Nanobody substitutions against a Bacillaceae nucleoside kinase

The target was a nucleoside kinase from Bacillaceae, possibly a single domain of it.

Target sequence: MIITYPLFIVTGISGSGKSATSLELQKIMVDLNVNVFDMDLIVNDENYQQACDNWLKIAYYSAYSGRYTVLFGHVPDPYNIEICDHFPFFSPVHYLHLYCNDEARTERLTARGKWTEKSIEYMNALSEKLVLEAQTSSPPIPAIDTSFTSPSQVAKLIKTWILKNFPK

Starting nanobody, numbered sequentially rather than by an antibody scheme: DVQLVESGGGLVQPGGSLRLSCAASESFFKGAAMAWYRQGPGEQRELVAVITSRGGTEYADSVKGRFTISRDNAKNMVYLLMSNLRPEDTAVYYCNRSSRSPWGQGTQVTVSS

All structures and outcomes here were computed predictions, and none was confirmed by experiment.

Trial 1 made K30->R + G31->D + A32->S in the binder's CDR1, where A32 rested against target I83 and the other two only grazed it. Following these substitutions, the binder was predicted to bind less tightly than the starting design. The variant could not be placed reliably on the target. Added polarity beside a hydrophobic isoleucine may have hurt, but no single substitution could be blamed.

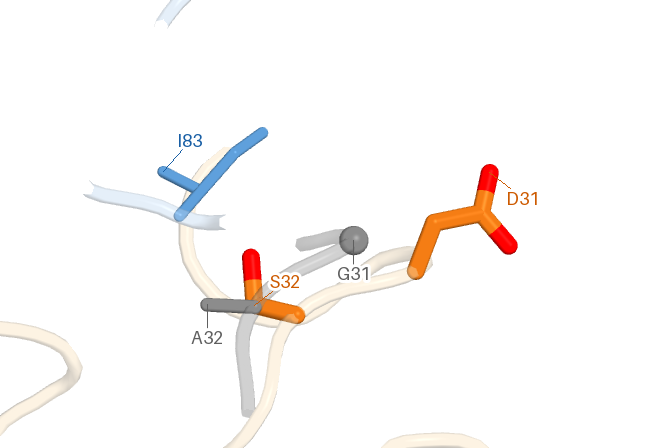
A32->S and G31->D near target I83, with old side chains in gray, new ones in orange and target residues in blue. The close-ups each come from a single predicted structure, whose polar contacts are dashed; a bond that most other predictions lack is treated as absent in the text.

Trial 2 made R100->D in CDR3. The arginine lay against target V93 and Y95 and hydrogen-bonded to the V93 backbone. The predicted verdict was an impaired binder, with no dependable binding position. Aspartate is short and oppositely charged, so it probably could neither cover those side chains nor donate the bond.

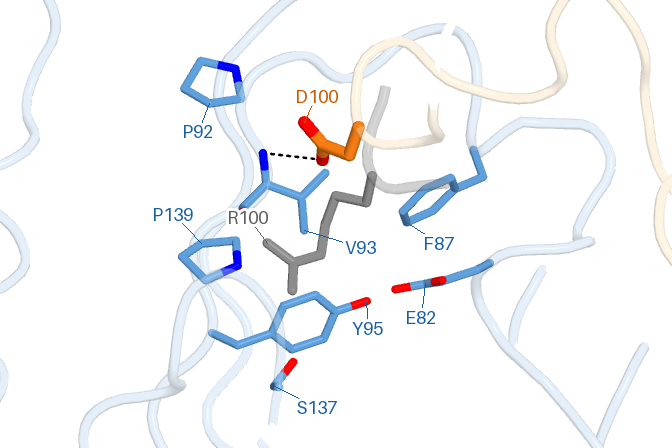
R100->D with target residues including V93, Y95 and P139.

Trial 3 made A33->Y + Y59->W + S99->A across the three CDRs. A33 shared a backbone hydrogen bond with target I83 and sat against D85 and P88. Y59 brushed target I2, and S99 brushed target F90 and S91. In terms of predicted binding, this was a step backward from the starting design, and the complex was left uncertain. Tyrosine may have been too large for the close approach at 33, though it was not tested alone.

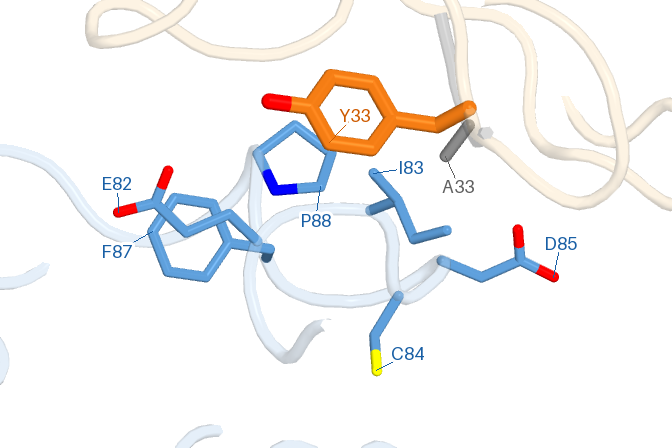
A33->Y with target residues including I83, D85 and P88.

Trial 4 made A33->S + T52->I + S98->I. Besides the contacts of A33, this involved T52 in CDR2, which touched target D85, and S98 in CDR3, which touched target F87. Compared with the starting design, it produced looser predicted binding and no trustworthy placement. Isoleucine might have suited the charged D85 poorly or crowded F87, but the effects could not be separated.

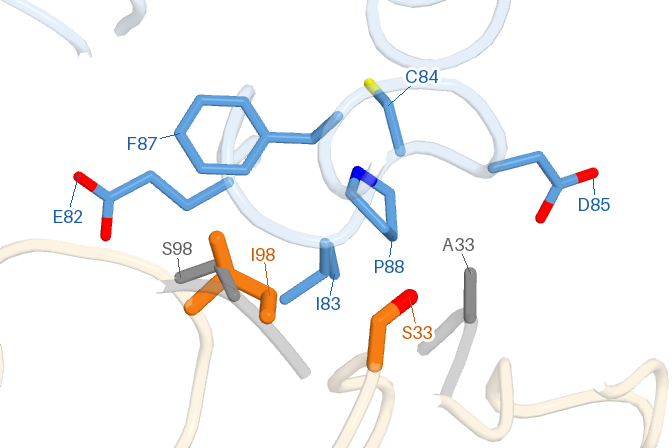
A33->S and S98->I with target residues including I83, D85 and F87.

Trial 5 made E58->Y in CDR2, where the glutamate leaned on target F89. In the prediction, the variant seemed to bind more strongly than the starting design, and it became the best design so far. Tyrosine kept the F89 contact, and an aromatic ring was plausibly a better neighbor for phenylalanine than a carboxylate.

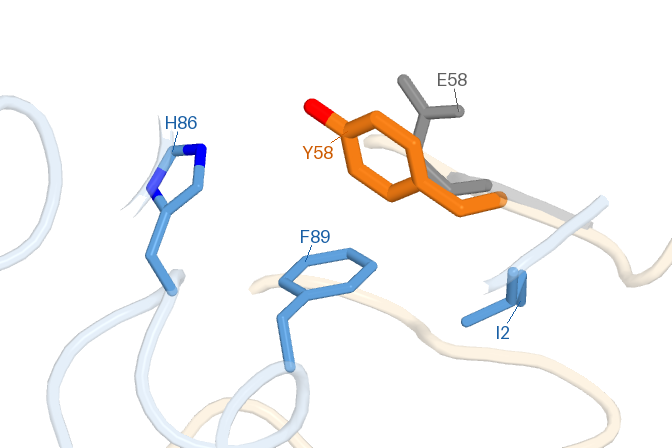
E58->Y with target I2, H86 and F89.

Trial 6 made R100->D in the Y58 design, where the arginine still lay along target V93 and Y95. Following this substitution, the binder was predicted to bind far less tightly than the best design so far. Again no reliable complex emerged, suggesting that Y58 could not make up for losing the long side chain at 100.

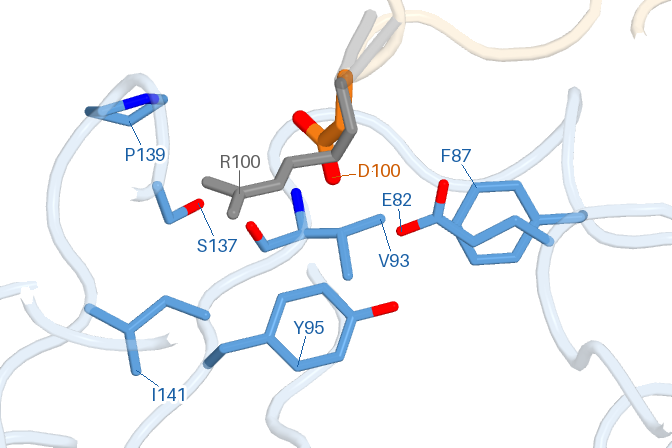
R100->D laid onto the earlier design's pose, with target residues including V93 and Y95.

Trial 7 made Y58->A, removing the ring that met target F89. The predicted verdict was an impaired binder relative to the best design so far. Alanine still touched F89, but a hydrogen bond that binder S99 had been making to target S91 disappeared. A methyl group presumably covered less of the phenylalanine.

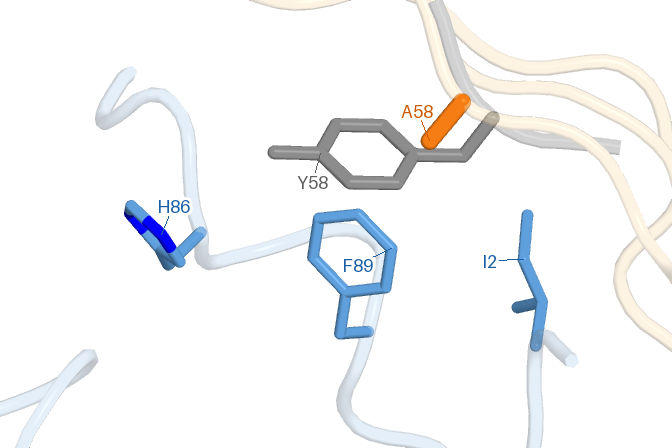
Y58->A with target I2, H86 and F89.

Trial 8 made G31->S + Y58->L + R97->A. G31 skimmed target I83, Y58 met target F89, and R97 in CDR3 lightly touched target I83 and P88. In terms of predicted binding, this was a large step backward from the best design so far, with no settled position on the target. Glycine's flexibility, the ring and the arginine's charge all went at once, so the cause remained open.

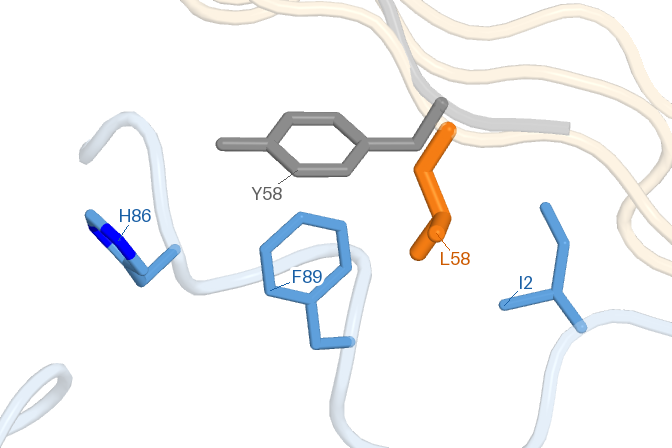
Y58->L with target I2, H86 and F89.

Trial 9 made S98->E, replacing the serine beside target F87. Compared with the best design so far, it produced much looser predicted binding, and the binder could not be docked with confidence. Glutamate was probably too long for this spot, and its charge may have been unwelcome near F87 and the target's acidic E82.

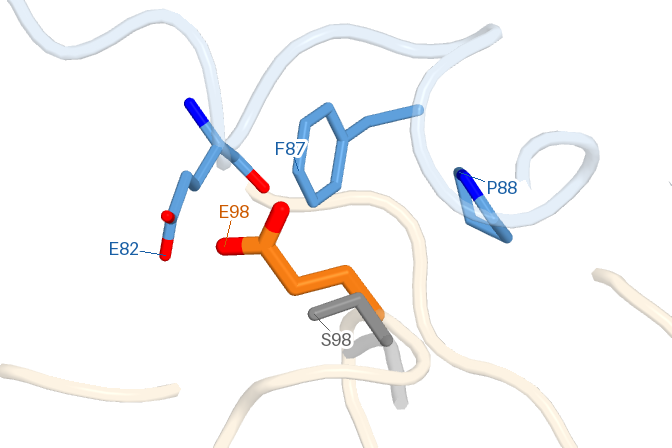
S98->E laid onto the earlier design's pose, with target E82, F87 and P88.

Trial 10 made Y58->I at the contact with target F89. The variant seemed, by prediction, to bind less strongly than the best design so far. Isoleucine touched both F89 and target I2, binder A60 also reached I2, and binder R100 gained a hydrogen bond to target S137. However, binder S53 lost its hydrogen bonding to target D85. The branched side chain may have shifted CDR2, and the added contacts did not appear to compensate.

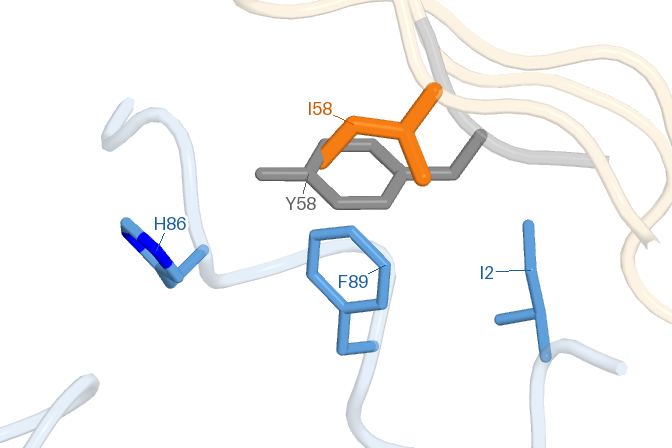
Y58->I with target I2, H86 and F89.

Trial 11 made K30->R + Y58->A + S99->G. K30 was at the edge of target I83, Y58 lay on target F89, and S99 hydrogen-bonded to target S91. Following these substitutions, the binder was predicted to bind far less tightly than the best design so far, and its placement was unreliable. Y58->A alone had cost less, so the other changes probably contributed, singly or in combination.

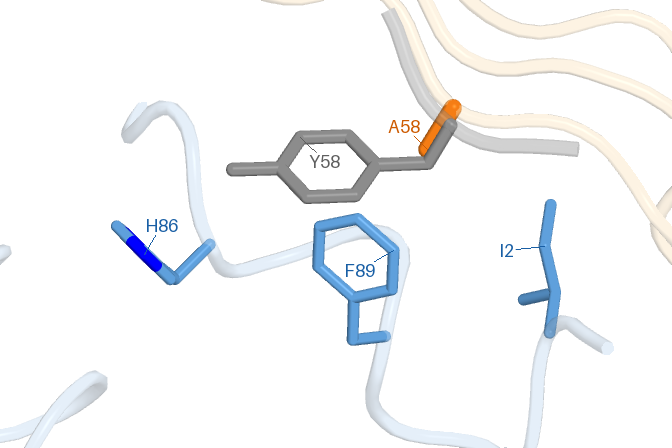
Y58->A with target I2, H86 and F89.

Trial 12 made S98->W, again at the serine next to target F87. The predicted verdict was a severely impaired binder relative to the best design so far, with no credible bound arrangement. Tryptophan can pair well with phenylalanine, but only if there is room. Taken with the glutamate result, this suggested that position 98 needed to stay small.

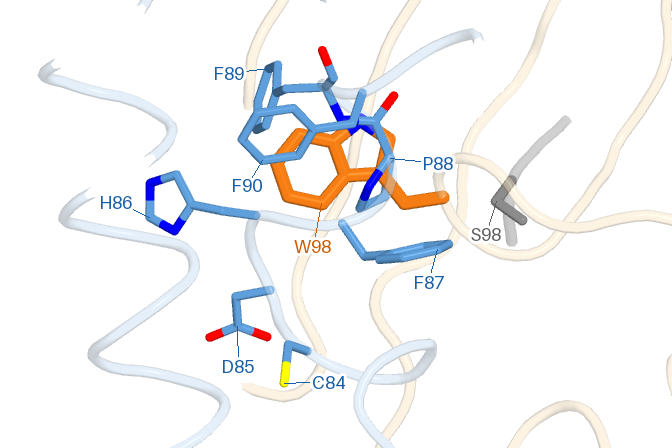
S98->W laid onto the earlier design's pose, with target residues including F87, P88 and F90.

Trial 13 made S53->D in CDR2. The serine hydrogen-bonded to target D85 through its side chain and backbone. In terms of predicted binding, this was a major step backward from the best design so far, and the complex became uncertain. Swapping a hydroxyl for a negative charge beside another aspartate likely caused repulsion.

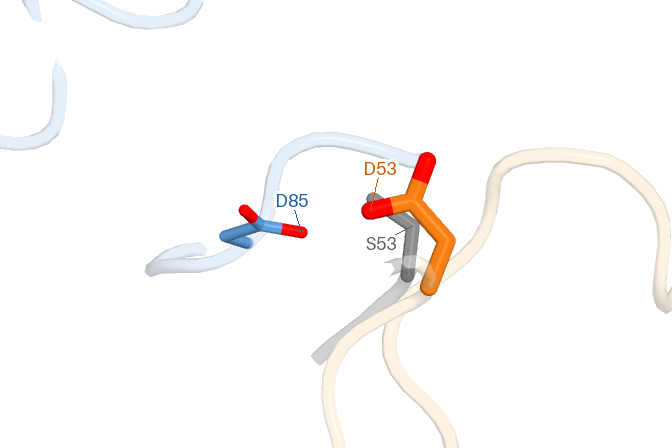
S53->D laid onto the earlier design's pose, with target D85.

Trial 14 made A32->I in CDR1, where the alanine sat against target I83. Compared with the best design so far, it produced much looser predicted binding and no firm placement. Although isoleucine matched its neighbor chemically, its bulk may have disturbed the backbone hydrogen bond between binder A33 and I83.

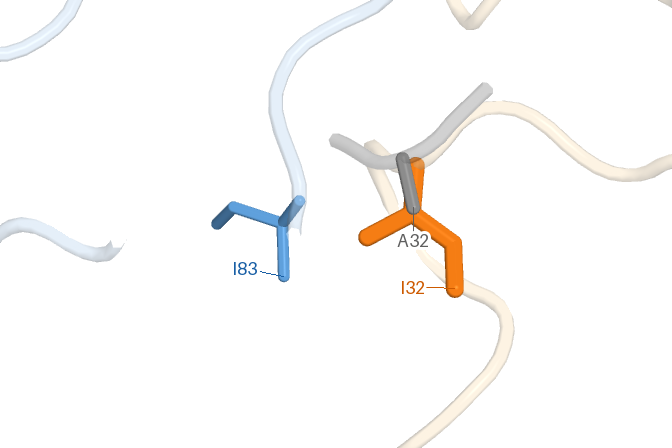
A32->I with target I83.

Trial 15 made V50->I in CDR2, where the valine lay against target P88 and F89. The variant seemed to bind about as strongly as the best design so far in the prediction, and it was not kept. Isoleucine held those contacts and reached target I2, and binder R97 settled against target I83, while the bond from binder S99 to target S91 was lost. This hydrophobic patch apparently had room for another carbon but offered no net reward.

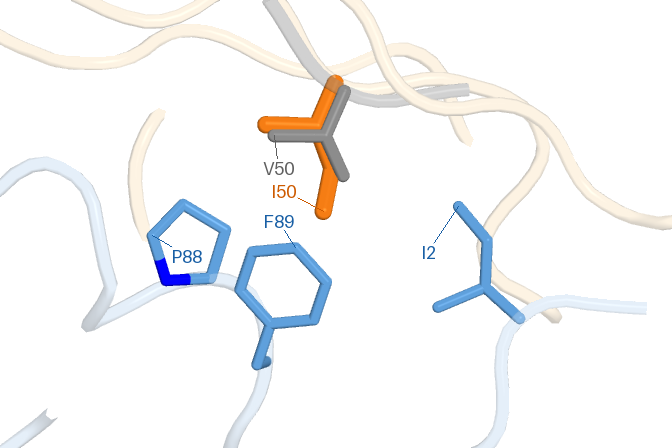
V50->I with target I2, P88 and F89.

Trial 16 made S101->N in CDR3, at a serine with no steady target contact. Following this substitution, the binder was predicted to bind less tightly than the best design so far. Asparagine touched target S138 and hydrogen-bonded to its side chain and backbone, while binder S99 lost its bond to target S91. New bonds at an exposed edge may gain little over bonds to water, though the contacts did not fully explain the decline.

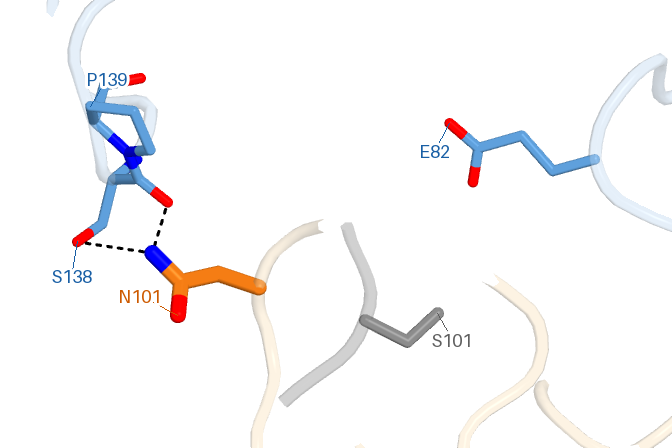
S101->N with target E82, S138 and P139.

Trial 17 made R54->S in CDR2, where the arginine had no lasting contact with the target. The predicted verdict was an improved binder, and this variant, carrying S54 and Y58, became the best design so far. Serine made no steady contact either, and binder D61 lost its hydrogen bond to the backbone of target M1. The contacts did not explain the gain.

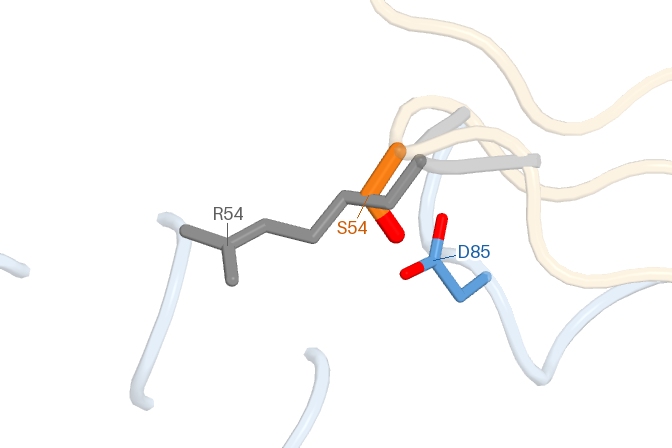
R54->S with target D85.

Trial 18 made Y58->A + S99->G + S101->G. Y58 rested on target F89, S99 hydrogen-bonded to target S91, and S101 had no steady partner. In terms of predicted binding, this was an improvement over the best design so far, and it was kept. A58 only grazed target I2 and F89, and G101 brushed target S138, but G99 formed a backbone-to-backbone hydrogen bond with target F90. In the binder's framework, Y37 gained a bond to the backbone of target P88, and D61 regained its bond to target M1. Binder S53 lost its bonding to target D85, and binder A60 left M1.

The glycines may have let CDR3 settle closer, making the ring at 58 dispensable, but no substitution could take the credit alone. Y58->A + S99->G had also appeared in trial 11, alongside R30 and without S54 or G101, so their value seemed to depend on context.

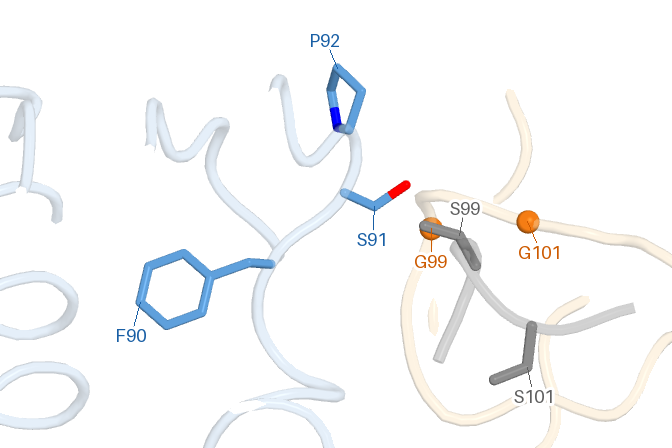
S99->G and S101->G with target F90, S91 and P92.

The trial 18 design was the best overall, differing from the start by R54->S + E58->A + S99->G + S101->G. It was predicted to bind far better than the starting design, with moderate confidence in the modelled interface.

Final sequence: DVQLVESGGGLVQPGGSLRLSCAASESFFKGAAMAWYRQGPGEQRELVAVITSSGGTAYADSVKGRFTISRDNAKNMVYLLMSNLRPEDTAVYYCNRSGRGPWGQGTQVTVSS

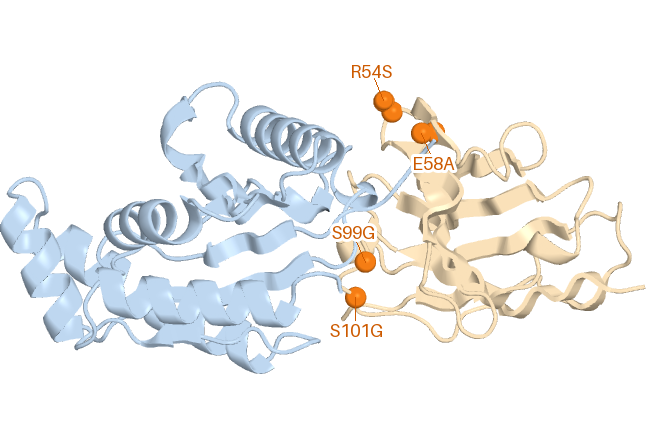
The whole final complex, with the target in pale blue, the binder in pale orange and side chains that differ from the start as orange spheres.

The predictions favored a binder that fitted closely along the target's stretch from E82 to F90. That meant small side chains at binder positions 32, 33 and 98, with A32 on target I83, A33 bonded to the I83 backbone and S98 against target F87. Binder L47 covered target I2, T4 and F89, and valine or isoleucine at 50 covered P88 and F89. Binder T52 lay beside target D85, while Y37, D61 and G99 bonded to the target backbone at P88, M1 and F90, respectively.

The final model also relied on long, positive side chains in CDR3. Binder R97 formed a salt bridge with target E82, and binder R100 lay across target V93, Y95 and P139 while hydrogen-bonding to S137 and the backbone of S138 and P139. Serine was favored over arginine at 54. Tyrosine was the preferred residue tried at 58 while CDR3 kept its serines, and alanine served in the design with S54, G99 and G101.

The predictions argued against acidic residues at binder positions 53, 98 and 100, bulky ones at 32 and 98, and asparagine at 101. They favored a close fit and backbone hydrogen bonding over simply adding side-chain contacts.